Scientist: This site on reactive intermediate/imine deaminase mixes acidic and basic side chains with exposed hydrophobic ones, across helices and loops. How does an antibody Fv cover the greasy parts while accommodating the charges beside them?

The target sequence is: MDHFFSTMLHQSSAPFSHLTTHNGVAYTAGIIGQDRSTGELTSNNVSKQCELMMENLGVLLTENDLTWSQVMRTTVYLTSYDDFDAVNKEYARWLTEPYPARTTIQVAALPLGASVQIDAIIATDDRA

The starting Fv is: VH: QVQLQESGPGLVKPSQTLSLTCSFSGFLFNLGVIQIGWIRQPSGKGLEWLAYITSKDKKVYNPSLKSRLTISKDTSKNQVSLKITSVTAADTAVYFCARSYLPRFDYWGQGTLVTVSS VL: DIQMTQSTSSLSASVGDRVTITCRASQRIGVSVAWYQQKPGKAVKLLIYYADRLQSGVPSRFSGSGSGTDYTLTISSLQQEDFATYFCQQSYWDPFTFGQGTKLEIK

Colleague: We can compare mutants with a baseline, the best design so far. Every structure and binding outcome here comes from computation, and none is measured. Numbering runs sequentially along each chain, without an antibody scheme. Binder residues carry VH or VL, and the rest belong to the target.

Scientist: What does asparagine in place of VH Tyr52, in CDR-H2, do?

Colleague: Predicted affinity stays about the same, so the baseline stands. The tyrosine hydrogen-bonds to Arg127, while asparagine has no lasting contact. A new hydrogen bond from VH Gln35 to Asp65 may compensate.

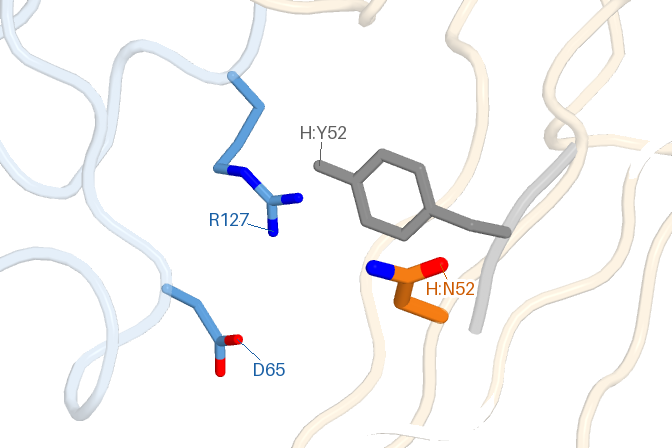
Asparagine in place of VH Tyr52 near Asp65 and Arg127, with the old side chain gray, the new one orange and target residues blue. Dashes in these pictures mark polar contacts in a single prediction; the text counts only contacts that most of the models share.

Scientist: And glutamate in place of VL Arg28, in CDR-L1, with isoleucine in place of VL Tyr50, in CDR-L2?

Colleague: Computed binding goes down sharply, and no reliable pose emerges. In the baseline, the arginine lies against Thr96 and forms a salt bridge with Glu97, while the tyrosine rests on Glu55 and Trp94. Charge repulsion and lost aromatic packing are both plausible, but their effects can't be separated.

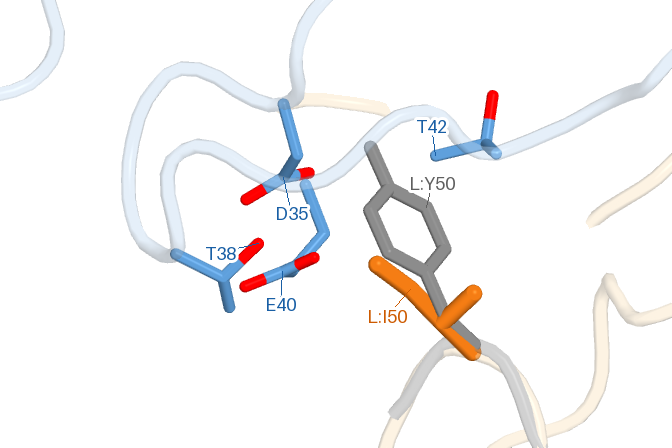
Isoleucine in place of VL Tyr50, with the old binder laid onto the new pose and target Asp35, Thr38, Glu40 and Thr42 drawn.

Scientist: What about tryptophan in place of VL Asp94, in CDR-L3?

Colleague: That mutant is predicted to bind more weakly. Aspartate touches Arg127, whereas tryptophan spreads over Asp65, Leu66, Thr67 and Ala128. Nearby, VL Tyr92 exchanges some hydrogen bonds for others and stops packing against Thr96, so fitting the large ring may disturb the loop.

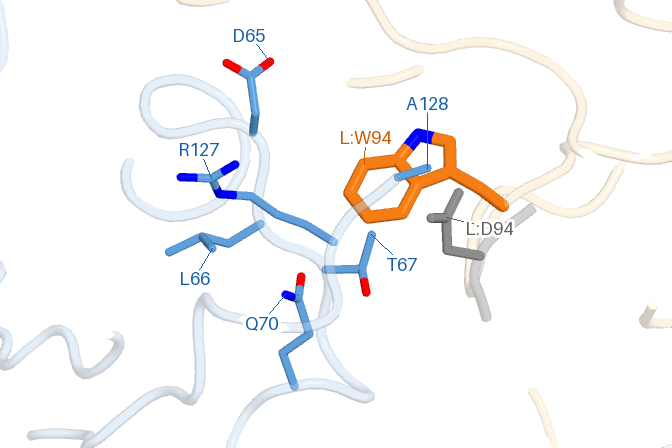
Tryptophan in place of VL Asp94, with target Asp65, Leu66, Thr67, Arg127 and Ala128.

Scientist: And glutamate in place of VL Asp94?

Colleague: Predicted affinity decreases greatly, and the complex has no dependable arrangement. The charge is unchanged, and the aspartate's contact with Arg127 doesn't explain why an extra methylene costs so much.

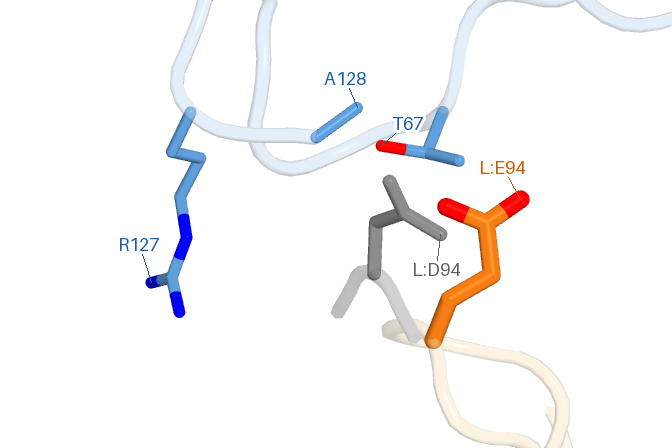
Glutamate in place of VL Asp94, with target Thr67, Arg127 and Ala128.

Scientist: How does threonine in place of VH Leu102, in CDR-H3, fare?

Colleague: It is predicted to bind far more weakly. Leucine covers Val59 and Thr62 on a target helix, but threonine reaches only Thr62. The shorter, more polar side chain probably gives up useful hydrophobic burial, despite a new contact between VH Tyr101 and Met8.

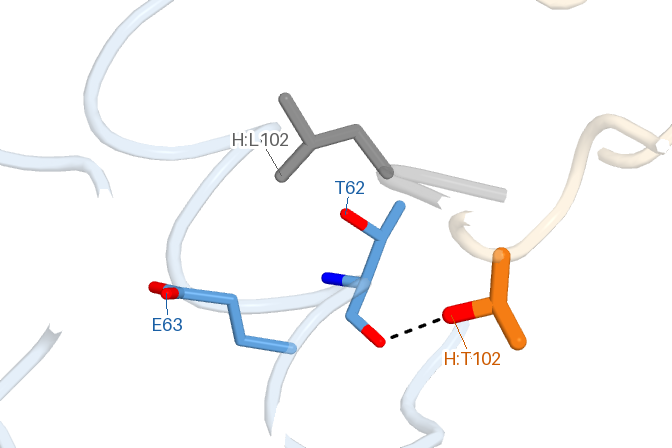
Threonine in place of VH Leu102, with the old binder laid onto the new pose and target Thr62 and Glu63 drawn.

Scientist: Suppose we have lysine in place of both VH Val33, in CDR-H1, and VL Tyr50?

Colleague: Computed binding goes down steeply, with no trustworthy pose. The valine sits against Thr62 and Glu63, and the tyrosine against Glu55 and Trp94. Nearby glutamates might seem to invite lysine, but at least one position probably needs its packing more than a positive charge.

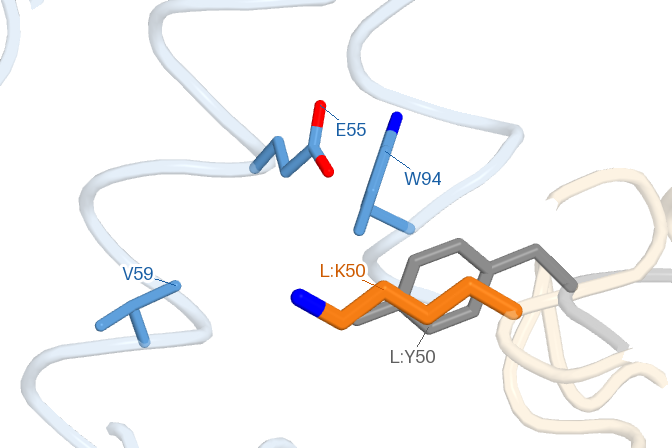
Lysine in place of VL Tyr50, with target Glu55, Val59 and Trp94.

Scientist: What happens with alanine in place of VL Trp93, in CDR-L3?

Colleague: Predicted affinity increases, and this mutant becomes the baseline. Tryptophan lies against Ser69 and Pro98, while alanine touches Ala128 instead. Removing bulk may let the loop settle more comfortably, though the contacts alone don't establish that.

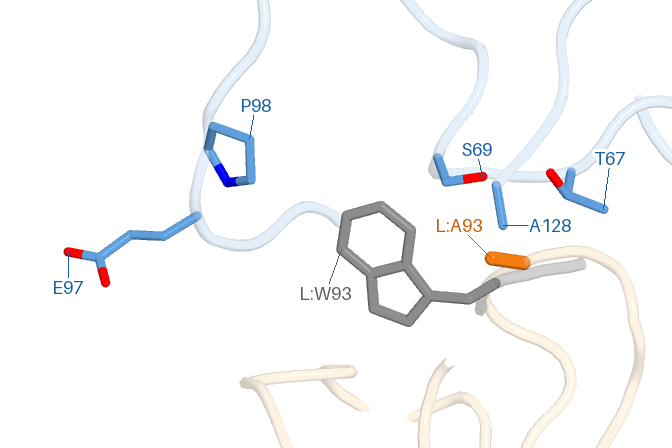
Alanine in place of VL Trp93, with target Ser69, Pro98 and Ala128.

Scientist: On that baseline, what about glutamine in place of VH Tyr52?

Colleague: Computed binding goes down. The tyrosine now only grazes Asp65, and glutamine finds no stable partner. VH Gln35 gains a hydrogen bond to the Thr62 backbone and VH Val60 meets Asp65, so the contacts offer no clear reason for the loss.

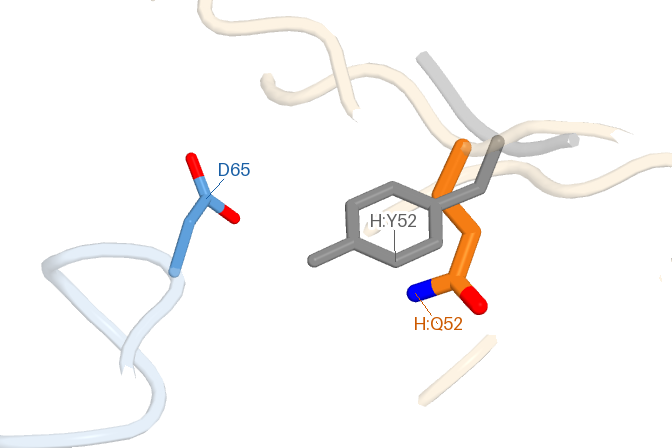
Glutamine in place of VH Tyr52, with target Asp65.

Scientist: And leucine in place of VH Lys56, in CDR-H2, with alanine in place of VL Val31, in CDR-L1?

Colleague: This mutant is predicted to bind much more weakly. The lysine just brushes Phe4 and Glu63, and leucine makes no consistent contact. Alanine keeps the valine's backbone hydrogen bond and packing with Arg93, but no longer reaches Trp94.

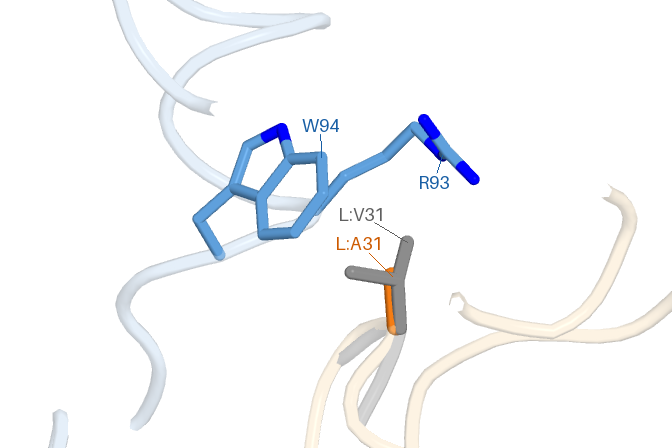
Alanine in place of VL Val31 in the double mutant, with target Arg93 and Trp94.

Scientist: What does alanine in place of VL Val31 do alone?

Colleague: Predicted affinity decreases, though less severely. Again the Arg93 contacts stay and the Trp94 contact goes, suggesting that valine's methyl groups matter against that ring. The VH Lys56 mutation apparently adds to the double mutant's loss, for reasons its faint contacts don't reveal.

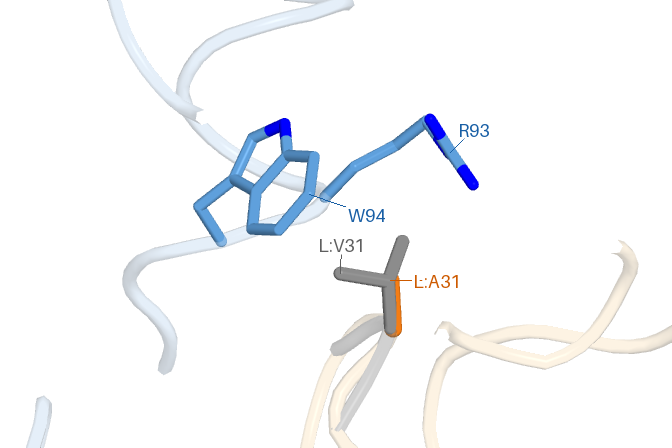
Alanine in place of VL Val31 alone, with target Arg93 and Trp94.

Scientist: How about lysine in place of VL Arg28?

Colleague: Computed binding is essentially unchanged, and the baseline keeps arginine. Both residues lie against Thr96 and hydrogen-bond to it through their backbone. Lysine adds a Glu97 salt bridge that arginine lacks in this baseline, with no evident benefit.

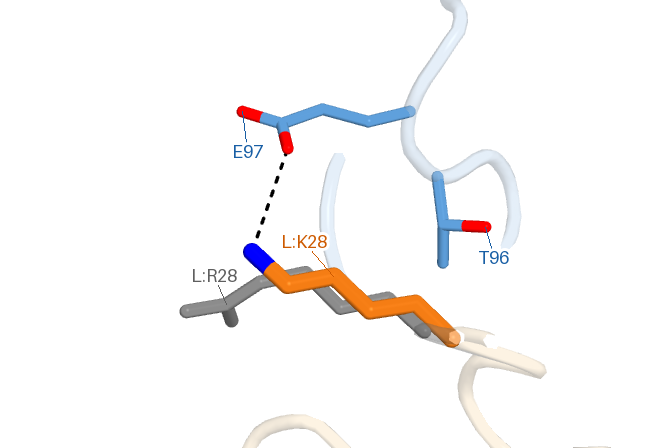
Lysine in place of VL Arg28, with target Thr96 and Glu97.

Scientist: And aspartate in place of VL Val31?

Colleague: There is a large decrease in predicted affinity, and the pose becomes uncertain. Valine fits against Arg93 and Trp94 beside a backbone hydrogen bond. A carboxylate would probably have to shed water to sit there, a cost the neighbouring arginine may not repay.

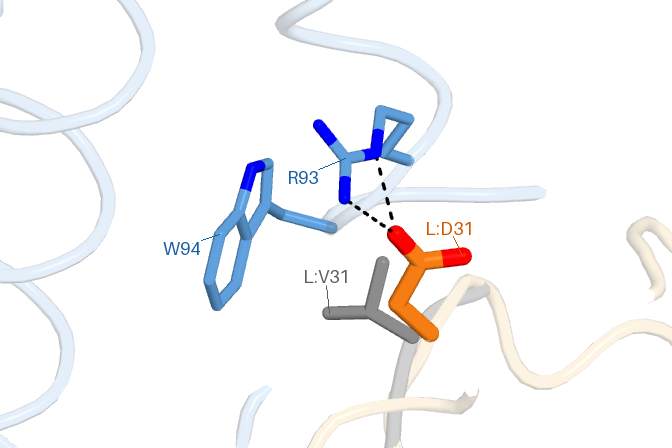
Aspartate in place of VL Val31, with target Arg93 and Trp94.

Scientist: What of asparagine in place of VH Tyr52, together with histidine in place of VL Arg28?

Colleague: The mutant is predicted to bind more weakly. Asparagine loses the tyrosine's glancing touch on Asp65, while histidine preserves the Thr96 contacts, which explains little. Asparagine is neutral in the starting design, but the baseline differs now, so histidine can't take all the blame.

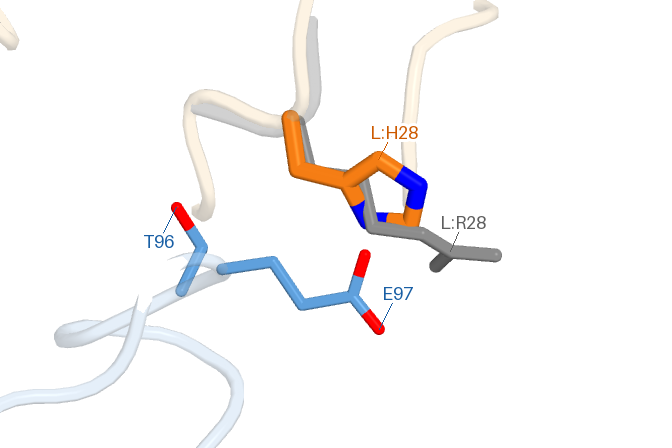
Histidine in place of VL Arg28, with target Thr96 and Glu97.

Scientist: What about phenylalanine in place of VL Asp94?

Colleague: Computed binding goes up, and the mutation joins VL Ala93 in the baseline. Here aspartate only skims Thr67 and Ala128, whereas phenylalanine packs against both, plus Asp65 and Arg127. Its ring seems to fill available space. Tryptophan's loss at this position could reflect its greater size, or having VL Trp93 beside it.

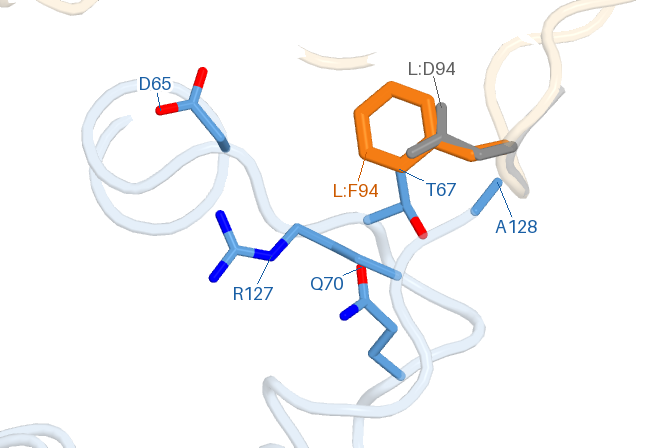
Phenylalanine in place of VL Asp94, with target Asp65, Thr67, Arg127 and Ala128.

Scientist: And serine in place of VL Phe94?

Colleague: Predicted affinity decreases sharply. The ring's broad contact shrinks to a faint touch on Thr67, probably because serine is too small to span that surface.

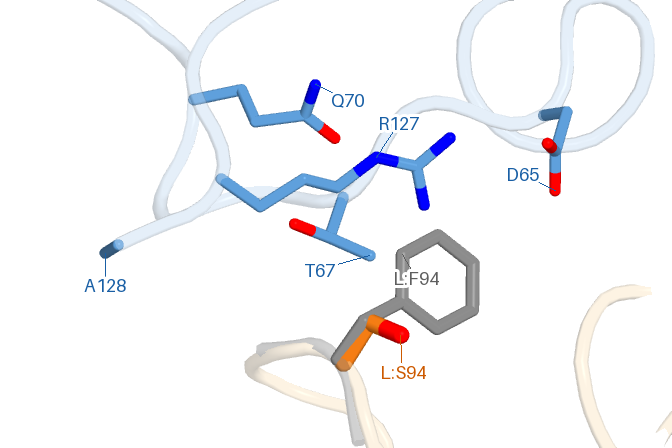
Serine in place of VL Phe94, with target Asp65, Thr67, Arg127 and Ala128.

Scientist: How about asparagine in place of VL Arg28, with leucine in place of VL Phe94?

Colleague: Computed binding goes down a long way. Arginine does pair with Glu97 in this baseline, and asparagine keeps only the Thr96 contacts. Of the ring's partners, leucine retains just Thr67. The salt bridge from VL Asp52 to Arg93 also disappears, as does VH Leu31's contact with Met8. Either mutation could contribute.

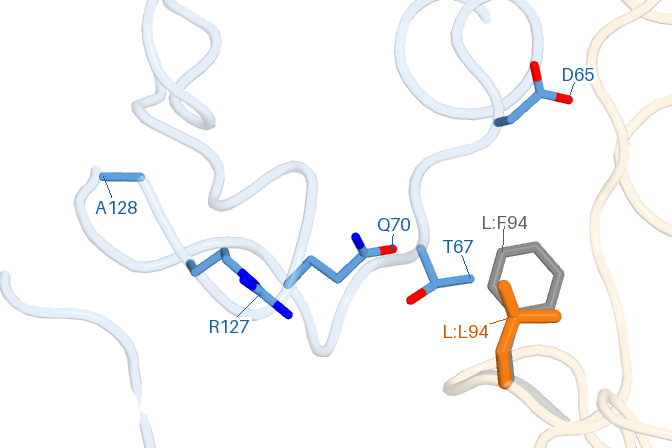
Leucine in place of VL Phe94, with target Asp65, Thr67, Arg127 and Ala128.

Scientist: And tyrosine in place of VH Pro103, in CDR-H3, with isoleucine in place of VL Val31?

Colleague: This mutant is predicted to bind more tightly, and both mutations enter the baseline. Proline scarcely reaches Thr62, while tyrosine packs against Thr62 and Leu66 and hydrogen-bonds to the Leu66 backbone. Isoleucine preserves valine's contacts with Arg93 and Trp94. Elsewhere, VH Val60 meets Asp65, while packing is lost between VL Arg28 and Thr96 and between VL Tyr50 and Glu55. The new tyrosine is a tempting explanation, but neither mutation appears alone.

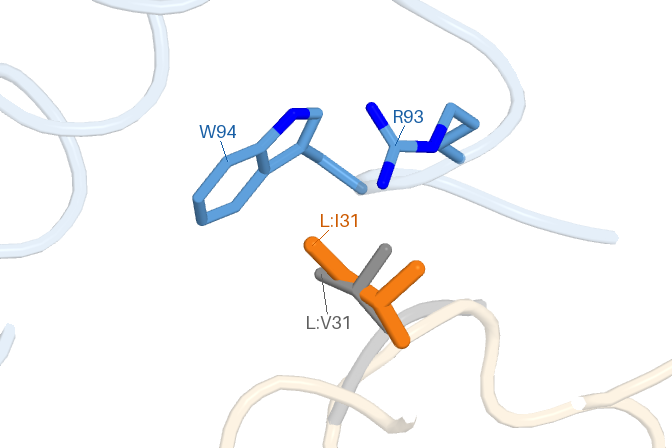
Isoleucine in place of VL Val31, with target Arg93 and Trp94.

Scientist: Which design is best overall?

Colleague: The one with VH Tyr103, VL Ile31, VL Ala93 and VL Phe94. It is predicted to bind far more tightly than the start, with a confidently modelled interface.

Its sequence is: VH: QVQLQESGPGLVKPSQTLSLTCSFSGFLFNLGVIQIGWIRQPSGKGLEWLAYITSKDKKVYNPSLKSRLTISKDTSKNQVSLKITSVTAADTAVYFCARSYLYRFDYWGQGTLVTVSS VL: DIQMTQSTSSLSASVGDRVTITCRASQRIGISVAWYQQKPGKAVKLLIYYADRLQSGVPSRFSGSGSGTDYTLTISSLQQEDFATYFCQQSYAFPFTFGQGTKLEIK

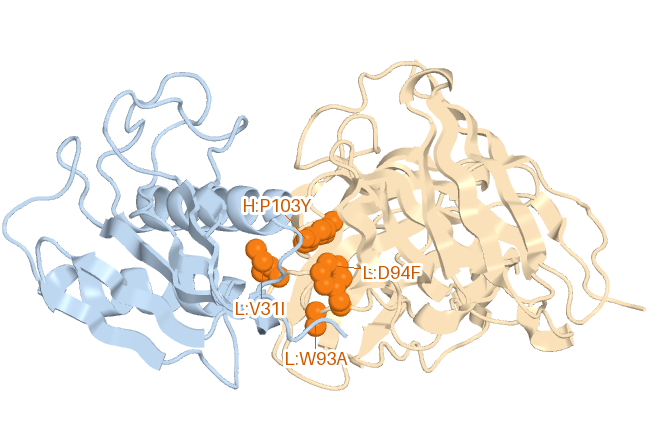
The whole final complex, with the target pale blue, the binder pale orange and side chains that differ from the start as orange spheres.

Scientist: So what does this target want from a binder?

Colleague: The predictions favor well-sized hydrophobic side chains: leucine at VH 102 over Val59 and Thr62, valine or isoleucine at VL 31 against Arg93 and Trp94, and phenylalanine at VL 94 against Asp65 and Thr67, beside a small residue at VL 93. Tyrosine at VH 103, reaching Leu66, is favored in combination with VL Ile31.

Around these, the best model keeps VL Tyr50 on Trp94 and VL Tyr92 hydrogen-bonded to Thr67, Ser69 and Thr96. Salt bridges join VL Arg28 to Glu97, VL Asp52 to Arg93, and VL Arg53 to Glu51 and Glu55. Their individual worth is unresolved, though lysine appears acceptable at VL 28.

The predictions disfavor shrinking VH 102 or VL 31, aspartate at VL 31, glutamine at VH 52, and serine at VL 94. Glutamate and tryptophan at VL 94 also fare poorly, at least beside VL Trp93. They argue against trading a packing residue for a charged one merely because an opposite charge lies nearby.